# Designing a nanobody against a DUF7768 protein

The target is a DUF7768 domain-containing protein from Actinomycetes.

Target sequence: MHPAEALFDTKPLVFTAHAAESAYLRERICAFVLGEGAVPVNPFMSLGYFLYGLAEKDLIRSANNNLVMRCDELWVFGERSDGVDVEVSFAQNSGIPIRWFEMDHYGEAITERAEPRSQPTSPLRPEI

Starting nanobody, numbered sequentially along the chain: QVQLVESGGGLVQAGGSLRLSCAASGFTVSSNGMHWYRQAPGKEREWVAAIRATGSRTHYADSVKGRFTISRDNAKNTVYLQMNSLKPEDTAVYYCNVWYDDSSGTFEQYWGQGTQVTVSS

In silico complex, binder last:
Amino acid sequence: MHPAEALFDTKPLVFTAHAAESAYLRERICAFVLGEGAVPVNPFMSLGYFLYGLAEKDLIRSANNNLVMRCDELWVFGERSDGVDVEVSFAQNSGIPIRWFEMDHYGEAITERAEPRSQPTSPLRPEI
Amino acid sequence: QVQLVESGGGLVQAGGSLRLSCAASGFTVSSNGMHWYRQAPGKEREWVAAIRATGSRTHYADSVKGRFTISRDNAKNTVYLQMNSLKPEDTAVYYCNVWYDDSSGTFEQYWGQGTQVTVSS
């Protein structure tokens, strides 16, 4: 019996959002997610570096957006970038839960943090 | 103008139940993900629950799973938070929230005024 034949339990699917500068940590990030009991979907594993020009950038962006929308949660690792901000915005508008993580340079210490502040807005307390 | 108005808060004994309502205007709850957050005194605001923009899929913080249920009524343009088996730790001001693009080209976060929930032991 192949070992995988006994491993059919259902786990949440998690989009692993991180800046391109952190893509060298993608395997460590994915291992962390597995250790947390979830299944990682990492864009640099599947669509990294815009597939080095083998497909149009807008097709790759659309595929990336589709991956985000199909995941159960979005987990952000490290500092935000323009690409991560797009993914966060899609998740926020879509009602996809977001969790935020800090990591060191080597990806050996990954710890959850509170949602970083971006822009304060409220219908009851409008911008001054 | 986007507006969110929470109601249904109050004082309740531990183990009791409350249902919060969030009446929305200026957008449709059927087309946007809707969230509940809460803020206890001296603490940062924390996410509690979400309902997806499409379909009825729901998500919960671990601290409330199995006790809280988010739902919506599209005809009334209203989102609910049913809170059962309440604990003193659930004491907070509860806010509903949406990320919405009000013609700016970017999603902005909108909050209601909040409704106080107090759970006594």

All structures and outcomes here come from computation, and no binding was measured.

## Round 1

How does the binder fare with p.Gly33Ser/p.Arg57His/p.Phe107Leu?

Result: A large predicted loss, with no reliable binding geometry. Originally, Gly33 (CDR1) hydrogen-bonds backbone to backbone with target Asn93, Arg57 (CDR2) forms a salt bridge with target Asp72, and Phe107 (CDR3) rests against target Ser89 and Asn93. Any change could be responsible.

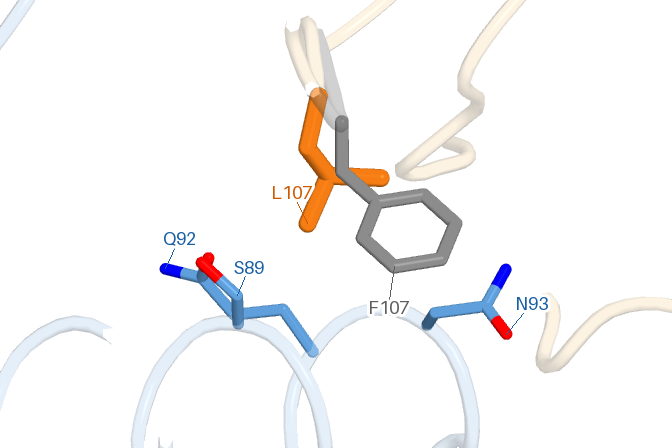
p.Phe107Leu overlaid on the earlier pose by target Ser89, Gln92 and Asn93, with the old side chain gray, the new orange and the target blue. Each close-up shows one of several predicted models, with close polar atoms joined by dashes; the text follows the consensus of the predictions, so the two can differ.

## Round 2

What follows from p.Arg52Ser in CDR2?

Result: The variant is predicted to bind far more weakly and cannot be placed confidently. Arg52 hydrogen-bonds to the target backbone at Met69, Cys71 and Asp72 and lies against Ile96. Serine probably lacks the reach and hydrogen-bonding capacity.

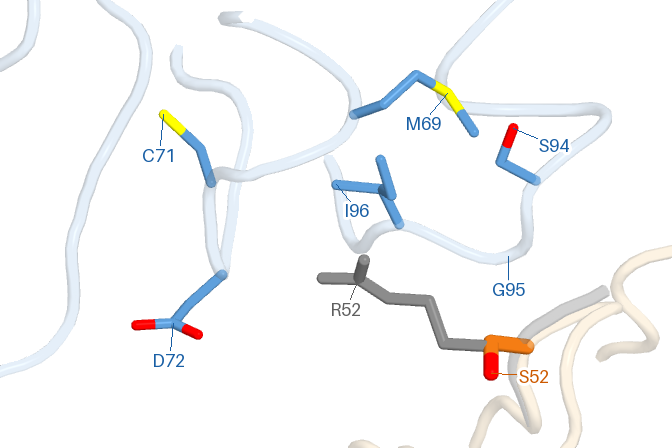
p.Arg52Ser overlaid on the earlier pose near target Met69, Cys71 and Asp72.

## Round 3

What does p.His35Ile do in CDR1?

Result: The predicted loss is large, and the docking uncertain. His35 hydrogen-bonds to the backbone of target Gln92 and touches Gly95. Isoleucine's nonpolar side chain cannot supply that bond, a plausible cause.

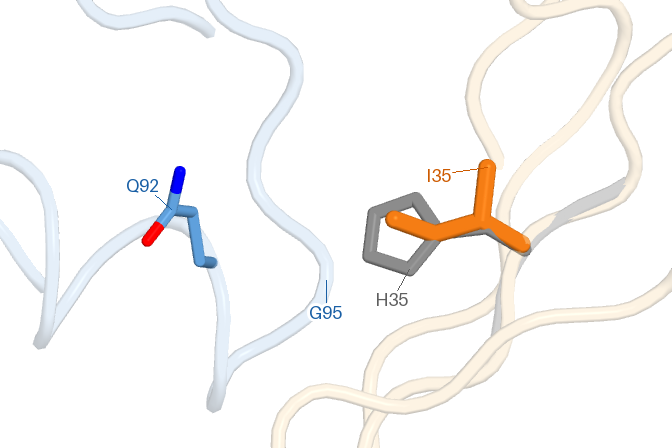
p.His35Ile overlaid on the earlier pose near target Gln92 and Gly95.

## Round 4

What about p.His35Asn/p.Ala53His/p.Arg57Tyr?

Result: Much weaker binding is predicted, without a trustworthy pose. Binder Ala53 (CDR2) pairs its backbone with target Ser94. Asparagine may not reproduce His35's bond, and tyrosine cannot form Arg57's salt bridge, but the effects are inseparable.

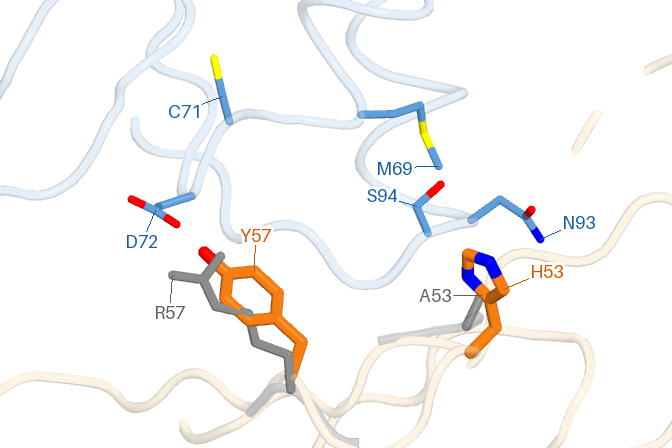
p.Arg57Tyr and p.Ala53His overlaid on the earlier pose near target Asp72 and Ser94.

## Round 5

How does p.Phe107Leu fare alone?

Result: Predicted binding is about unchanged. Leucine still meets target Ser89 and Asn93, although binder His35 and Trp99 lose their hydrogen bonds to Gln92 and Asn93, respectively. An aromatic ring seems dispensable here, which points to the other changes in round 1.

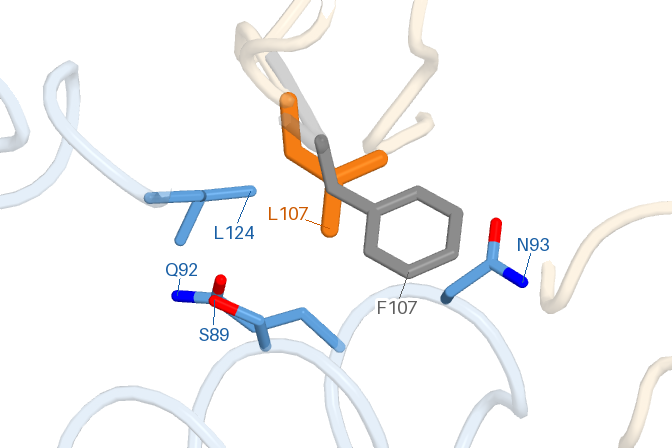
p.Phe107Leu beside target Ser89, Gln92 and Asn93.

## Round 6

What happens with p.Arg52Met?

Result: A large predicted loss, with no dependable pose. Methionine is long and flexible but cannot donate Arg52's hydrogen bonds to the target backbone. Taken with serine, this suggests the position needs both reach and donors.

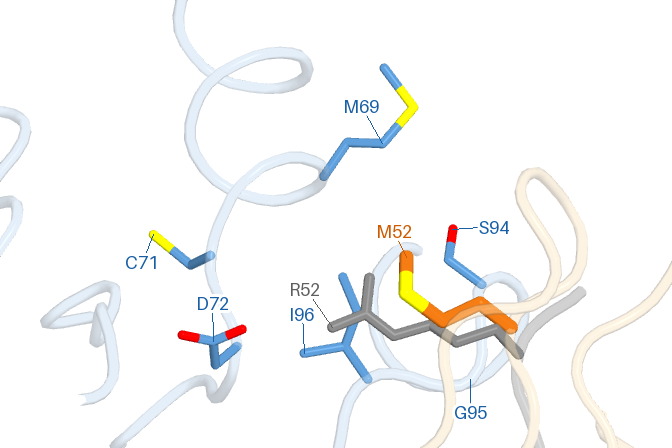
p.Arg52Met near target Met69, Cys71, Asp72 and Ile96.

## Round 7

What is the effect of p.Ala53Leu?

Result: The prediction hardly moves. Leucine keeps the backbone bond to target Ser94 and adds contact with Asn93. Since the bond uses main-chain atoms, the side chain apparently has room to vary.

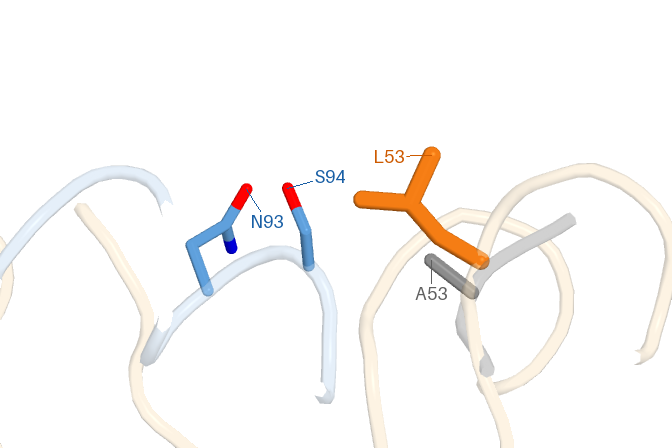
p.Ala53Leu beside target Asn93 and Ser94.

## Round 8

How does p.Gly33Leu/p.His59Phe/p.Tyr110Lys compare?

Result: It is predicted to bind much more weakly, and its placement is unresolved. Leucine could crowd Gly33's close approach to target Asn93. However, binder His59 (CDR2), which touches target Asp72 and Pro97, also changes, as does Tyr110 (CDR3), which has no lasting contact.

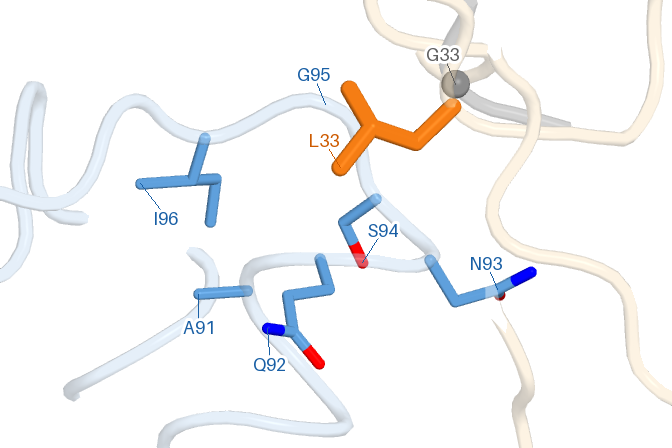
p.Gly33Leu overlaid on the earlier pose near target Gln92 through Gly95.

## Round 9

What does p.Gln109Glu do in CDR3?

Result: A predicted gain, and this variant becomes the incumbent. Gln109 only grazes target Thr121, and the negatively charged glutamate has no persistent partner. The contacts do not explain the improvement.

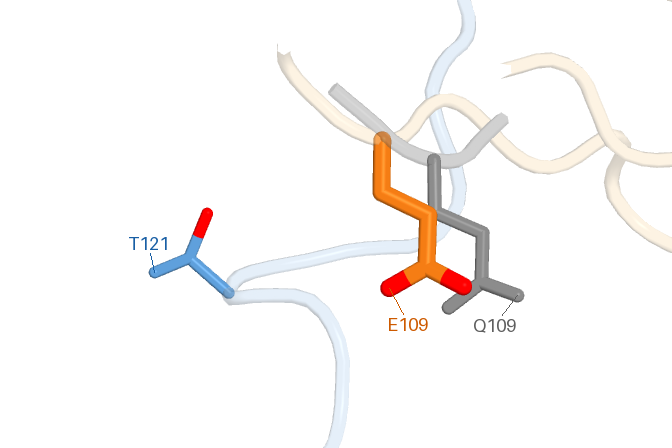
p.Gln109Glu near target Thr121.

## Round 10

With Glu109 in place, what does p.Gly33Ser do?

Result: Binding is predicted to be far weaker, with no convincing pose. Even a small side chain may obstruct the backbone pairing with target Asn93, or disfavor a conformation that glycine allows. This change could suffice to explain round 1.

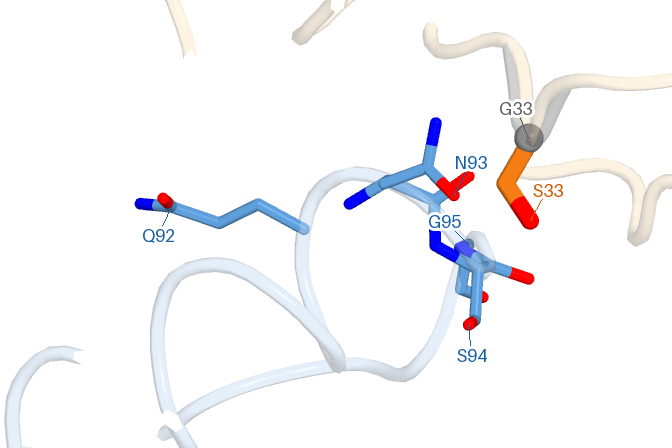
p.Gly33Ser overlaid on the earlier pose near target Asn93 and Ser94.

## Round 11

What comes of p.Thr54Asp/p.Arg57Gly/p.Tyr110Asp?

Result: The predicted loss is large, and no arrangement is reliable. Binder Thr54 (CDR2) only brushes target Met69, and Tyr110 has no stable partner. Removing Arg57's salt bridge to target Asp72 is a likely contributor, though the added negative charges may matter too.

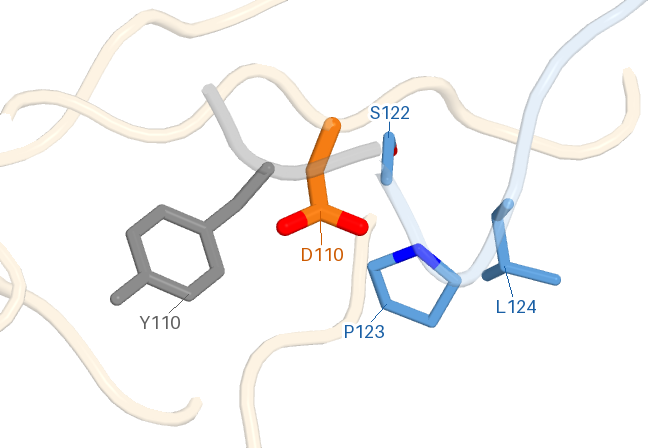
p.Tyr110Asp near target Ser122, Pro123 and Leu124.

## Round 12

How about p.Tyr110Phe?

Result: Predicted binding stays level. Neither ring holds a steady contact with the target, so the tyrosine hydroxyl appears to contribute little.

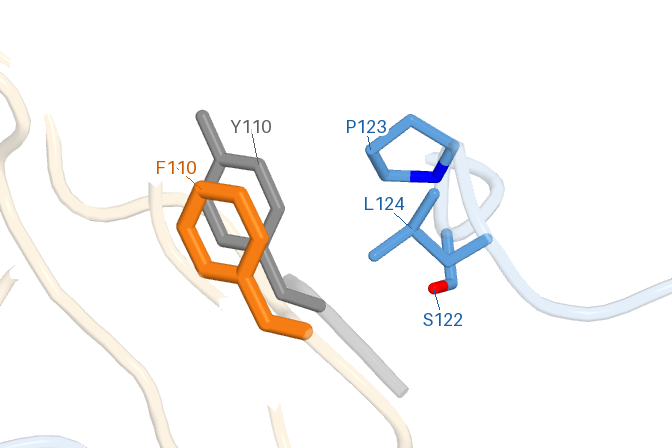
p.Tyr110Phe near target Ser122, Pro123 and Leu124.

## Round 13

What follows from p.Ala50Pro in CDR2?

Result: A large predicted loss, with the pose in doubt. Ala50 sits against target Gly95. Proline restricts the backbone and removes its amide hydrogen, so it may distort the strand leading to binder Arg52.

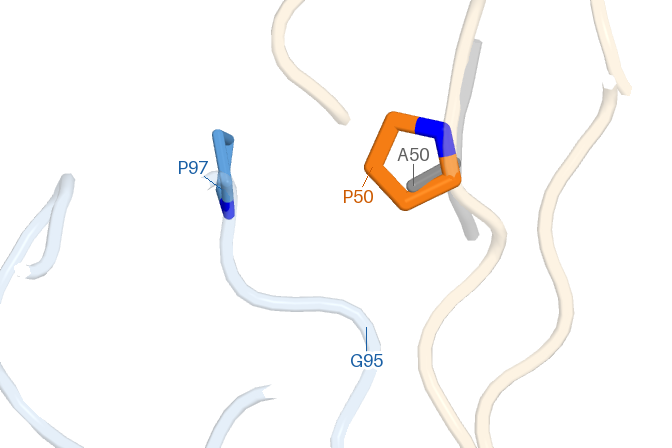
p.Ala50Pro overlaid on the earlier pose near target Gly95 and Pro97.

## Round 14

What does p.Ala53His do alone?

Result: No appreciable change is predicted. Histidine retains the backbone pairing with target Ser94, adds a hydrogen bond to that backbone and touches Met69. Elsewhere, binder Arg45 meets target Pro120. The loss in round 4 therefore more likely involves binder position 35 or 57.

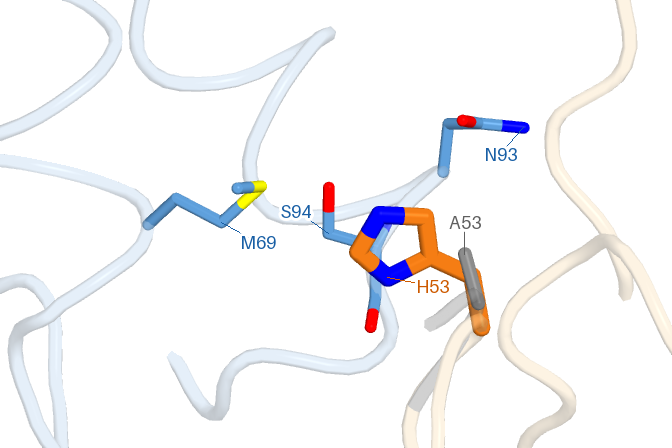
p.Ala53His beside target Met69, Asn93 and Ser94.

## Round 15

How does p.Trp99His in CDR3 compare?

Result: It is predicted to bind about as tightly as the incumbent. Like tryptophan, histidine lies against target Gln92 and Asn93 and keeps the backbone bond to Asn93. It adds a hydrogen bond to Gln92 and the pose shifts, without net benefit.

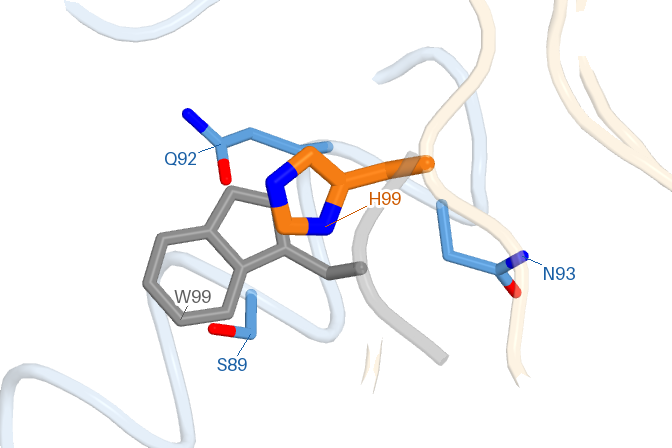
p.Trp99His beside target Ser89, Gln92 and Asn93.

## Round 16

What about p.Asn32Tyr/p.Tyr100Phe/p.Phe107Met?

Result: This variant is predicted to bind more weakly. Binder position 32 (CDR1) trades a hydrogen bond with target Asn93 for simple packing, position 100 loses its faint touch there, and Met107 still meets Ser89 and Asn93. Binder Ala50 and Trp99 lose packing against target Gly95 and Asn93, respectively, while Arg45 gains Pro120. The missing hydrogen bond may matter, but no change is isolated.

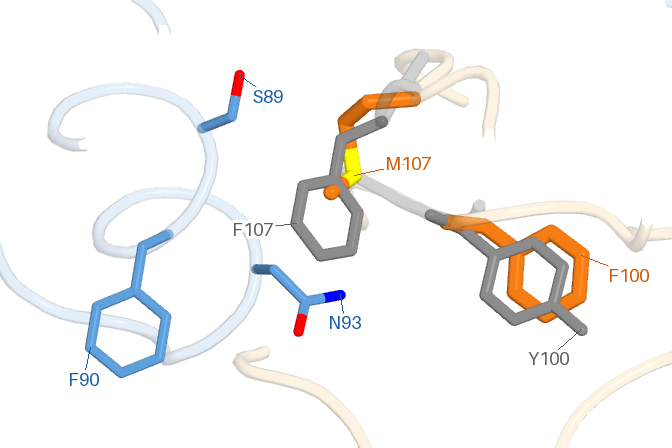
p.Phe107Met and p.Tyr100Phe near target Ser89, Phe90 and Asn93.

## Round 17

What happens with p.Ile51Thr/p.Ala53Asn/p.Trp99Met?

Result: A large predicted gain makes this the incumbent. Binder Thr51, like isoleucine, only skims target Ser94 and Gly95, and Asn53 preserves the Ser94 pairing. Met99 keeps tryptophan's contacts and also reaches target Ser89.

Nearby, binder His35 now presses against target Gln92, and framework Tyr37 hydrogen-bonds to it. Binder Arg52 gains contact with Gly95 but loses its bond to the Asp72 backbone. Flexible methionine may let the target helix settle closer, though credit belongs to the combination.

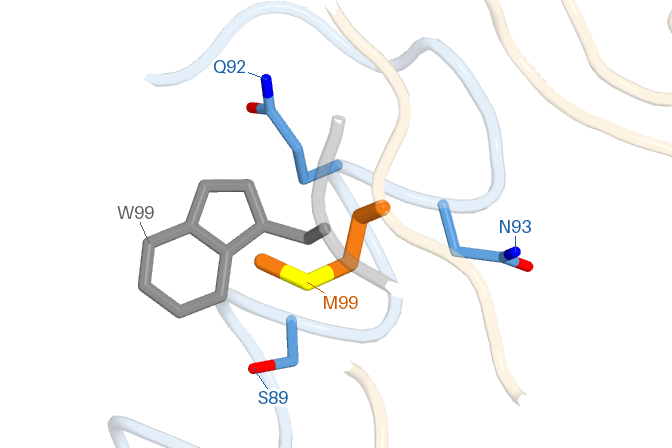
p.Trp99Met beside target Ser89, Gln92 and Asn93.

## Round 18

What is the effect of p.Tyr110Arg?

Result: Predicted binding is essentially the same, and the incumbent stands. Arginine reaches target Leu124, where tyrosine had no lasting contact, but this seems to add little.

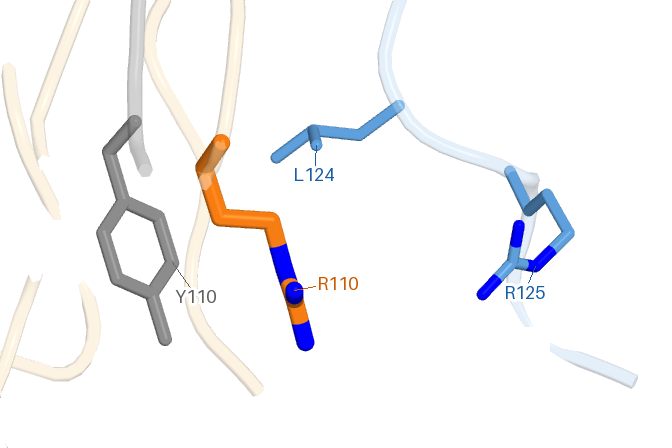
p.Tyr110Arg near target Leu124 and Arg125.

## What the target wants

The best design, from round 17, carries p.Ile51Thr/p.Ala53Asn/p.Trp99Met/p.Gln109Glu. It is predicted to bind far more tightly than the starting nanobody, with moderate confidence in the interface.

Final sequence: QVQLVESGGGLVQAGGSLRLSCAASGFTVSSNGMHWYRQAPGKEREWVAATRNTGSRTHYADSVKGRFTISRDNAKNTVYLQMNSLKPEDTAVYYCNVMYDDSSGTFEEYWGQGTQVTVSS

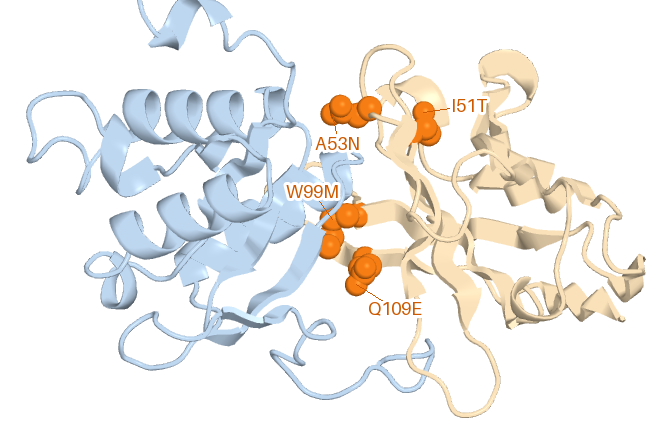
The final complex, with the target pale blue, the binder pale orange and changed side chains as orange spheres.

The predictions favor a close fit to the target helix spanning Ser89 to Ser94, the loop after it, and the backbone around Met69 to Asp72. On the binder, they favor glycine at 33, a small alanine at 50, and hydrogen-bonding side chains at His35 and Arg52. Asn32 and the Arg57 salt bridge look worth keeping, although neither is tested alone. Binder Tyr37 and Asn97 hydrogen-bond to target Gln92, while Trp47 and His59 cover target Pro97.

Binder position 53 accepts varied side chains while its backbone pairs with target Ser94, position 107 accepts phenylalanine or leucine, and position 110 seems peripheral. Met99 is favored together with Thr51 and Asn53, and Glu109 helps for reasons the contacts do not reveal. The predictions argue against adding a side chain at 33, placing proline at 50, or removing the hydrogen-bond donors at 35 and 52.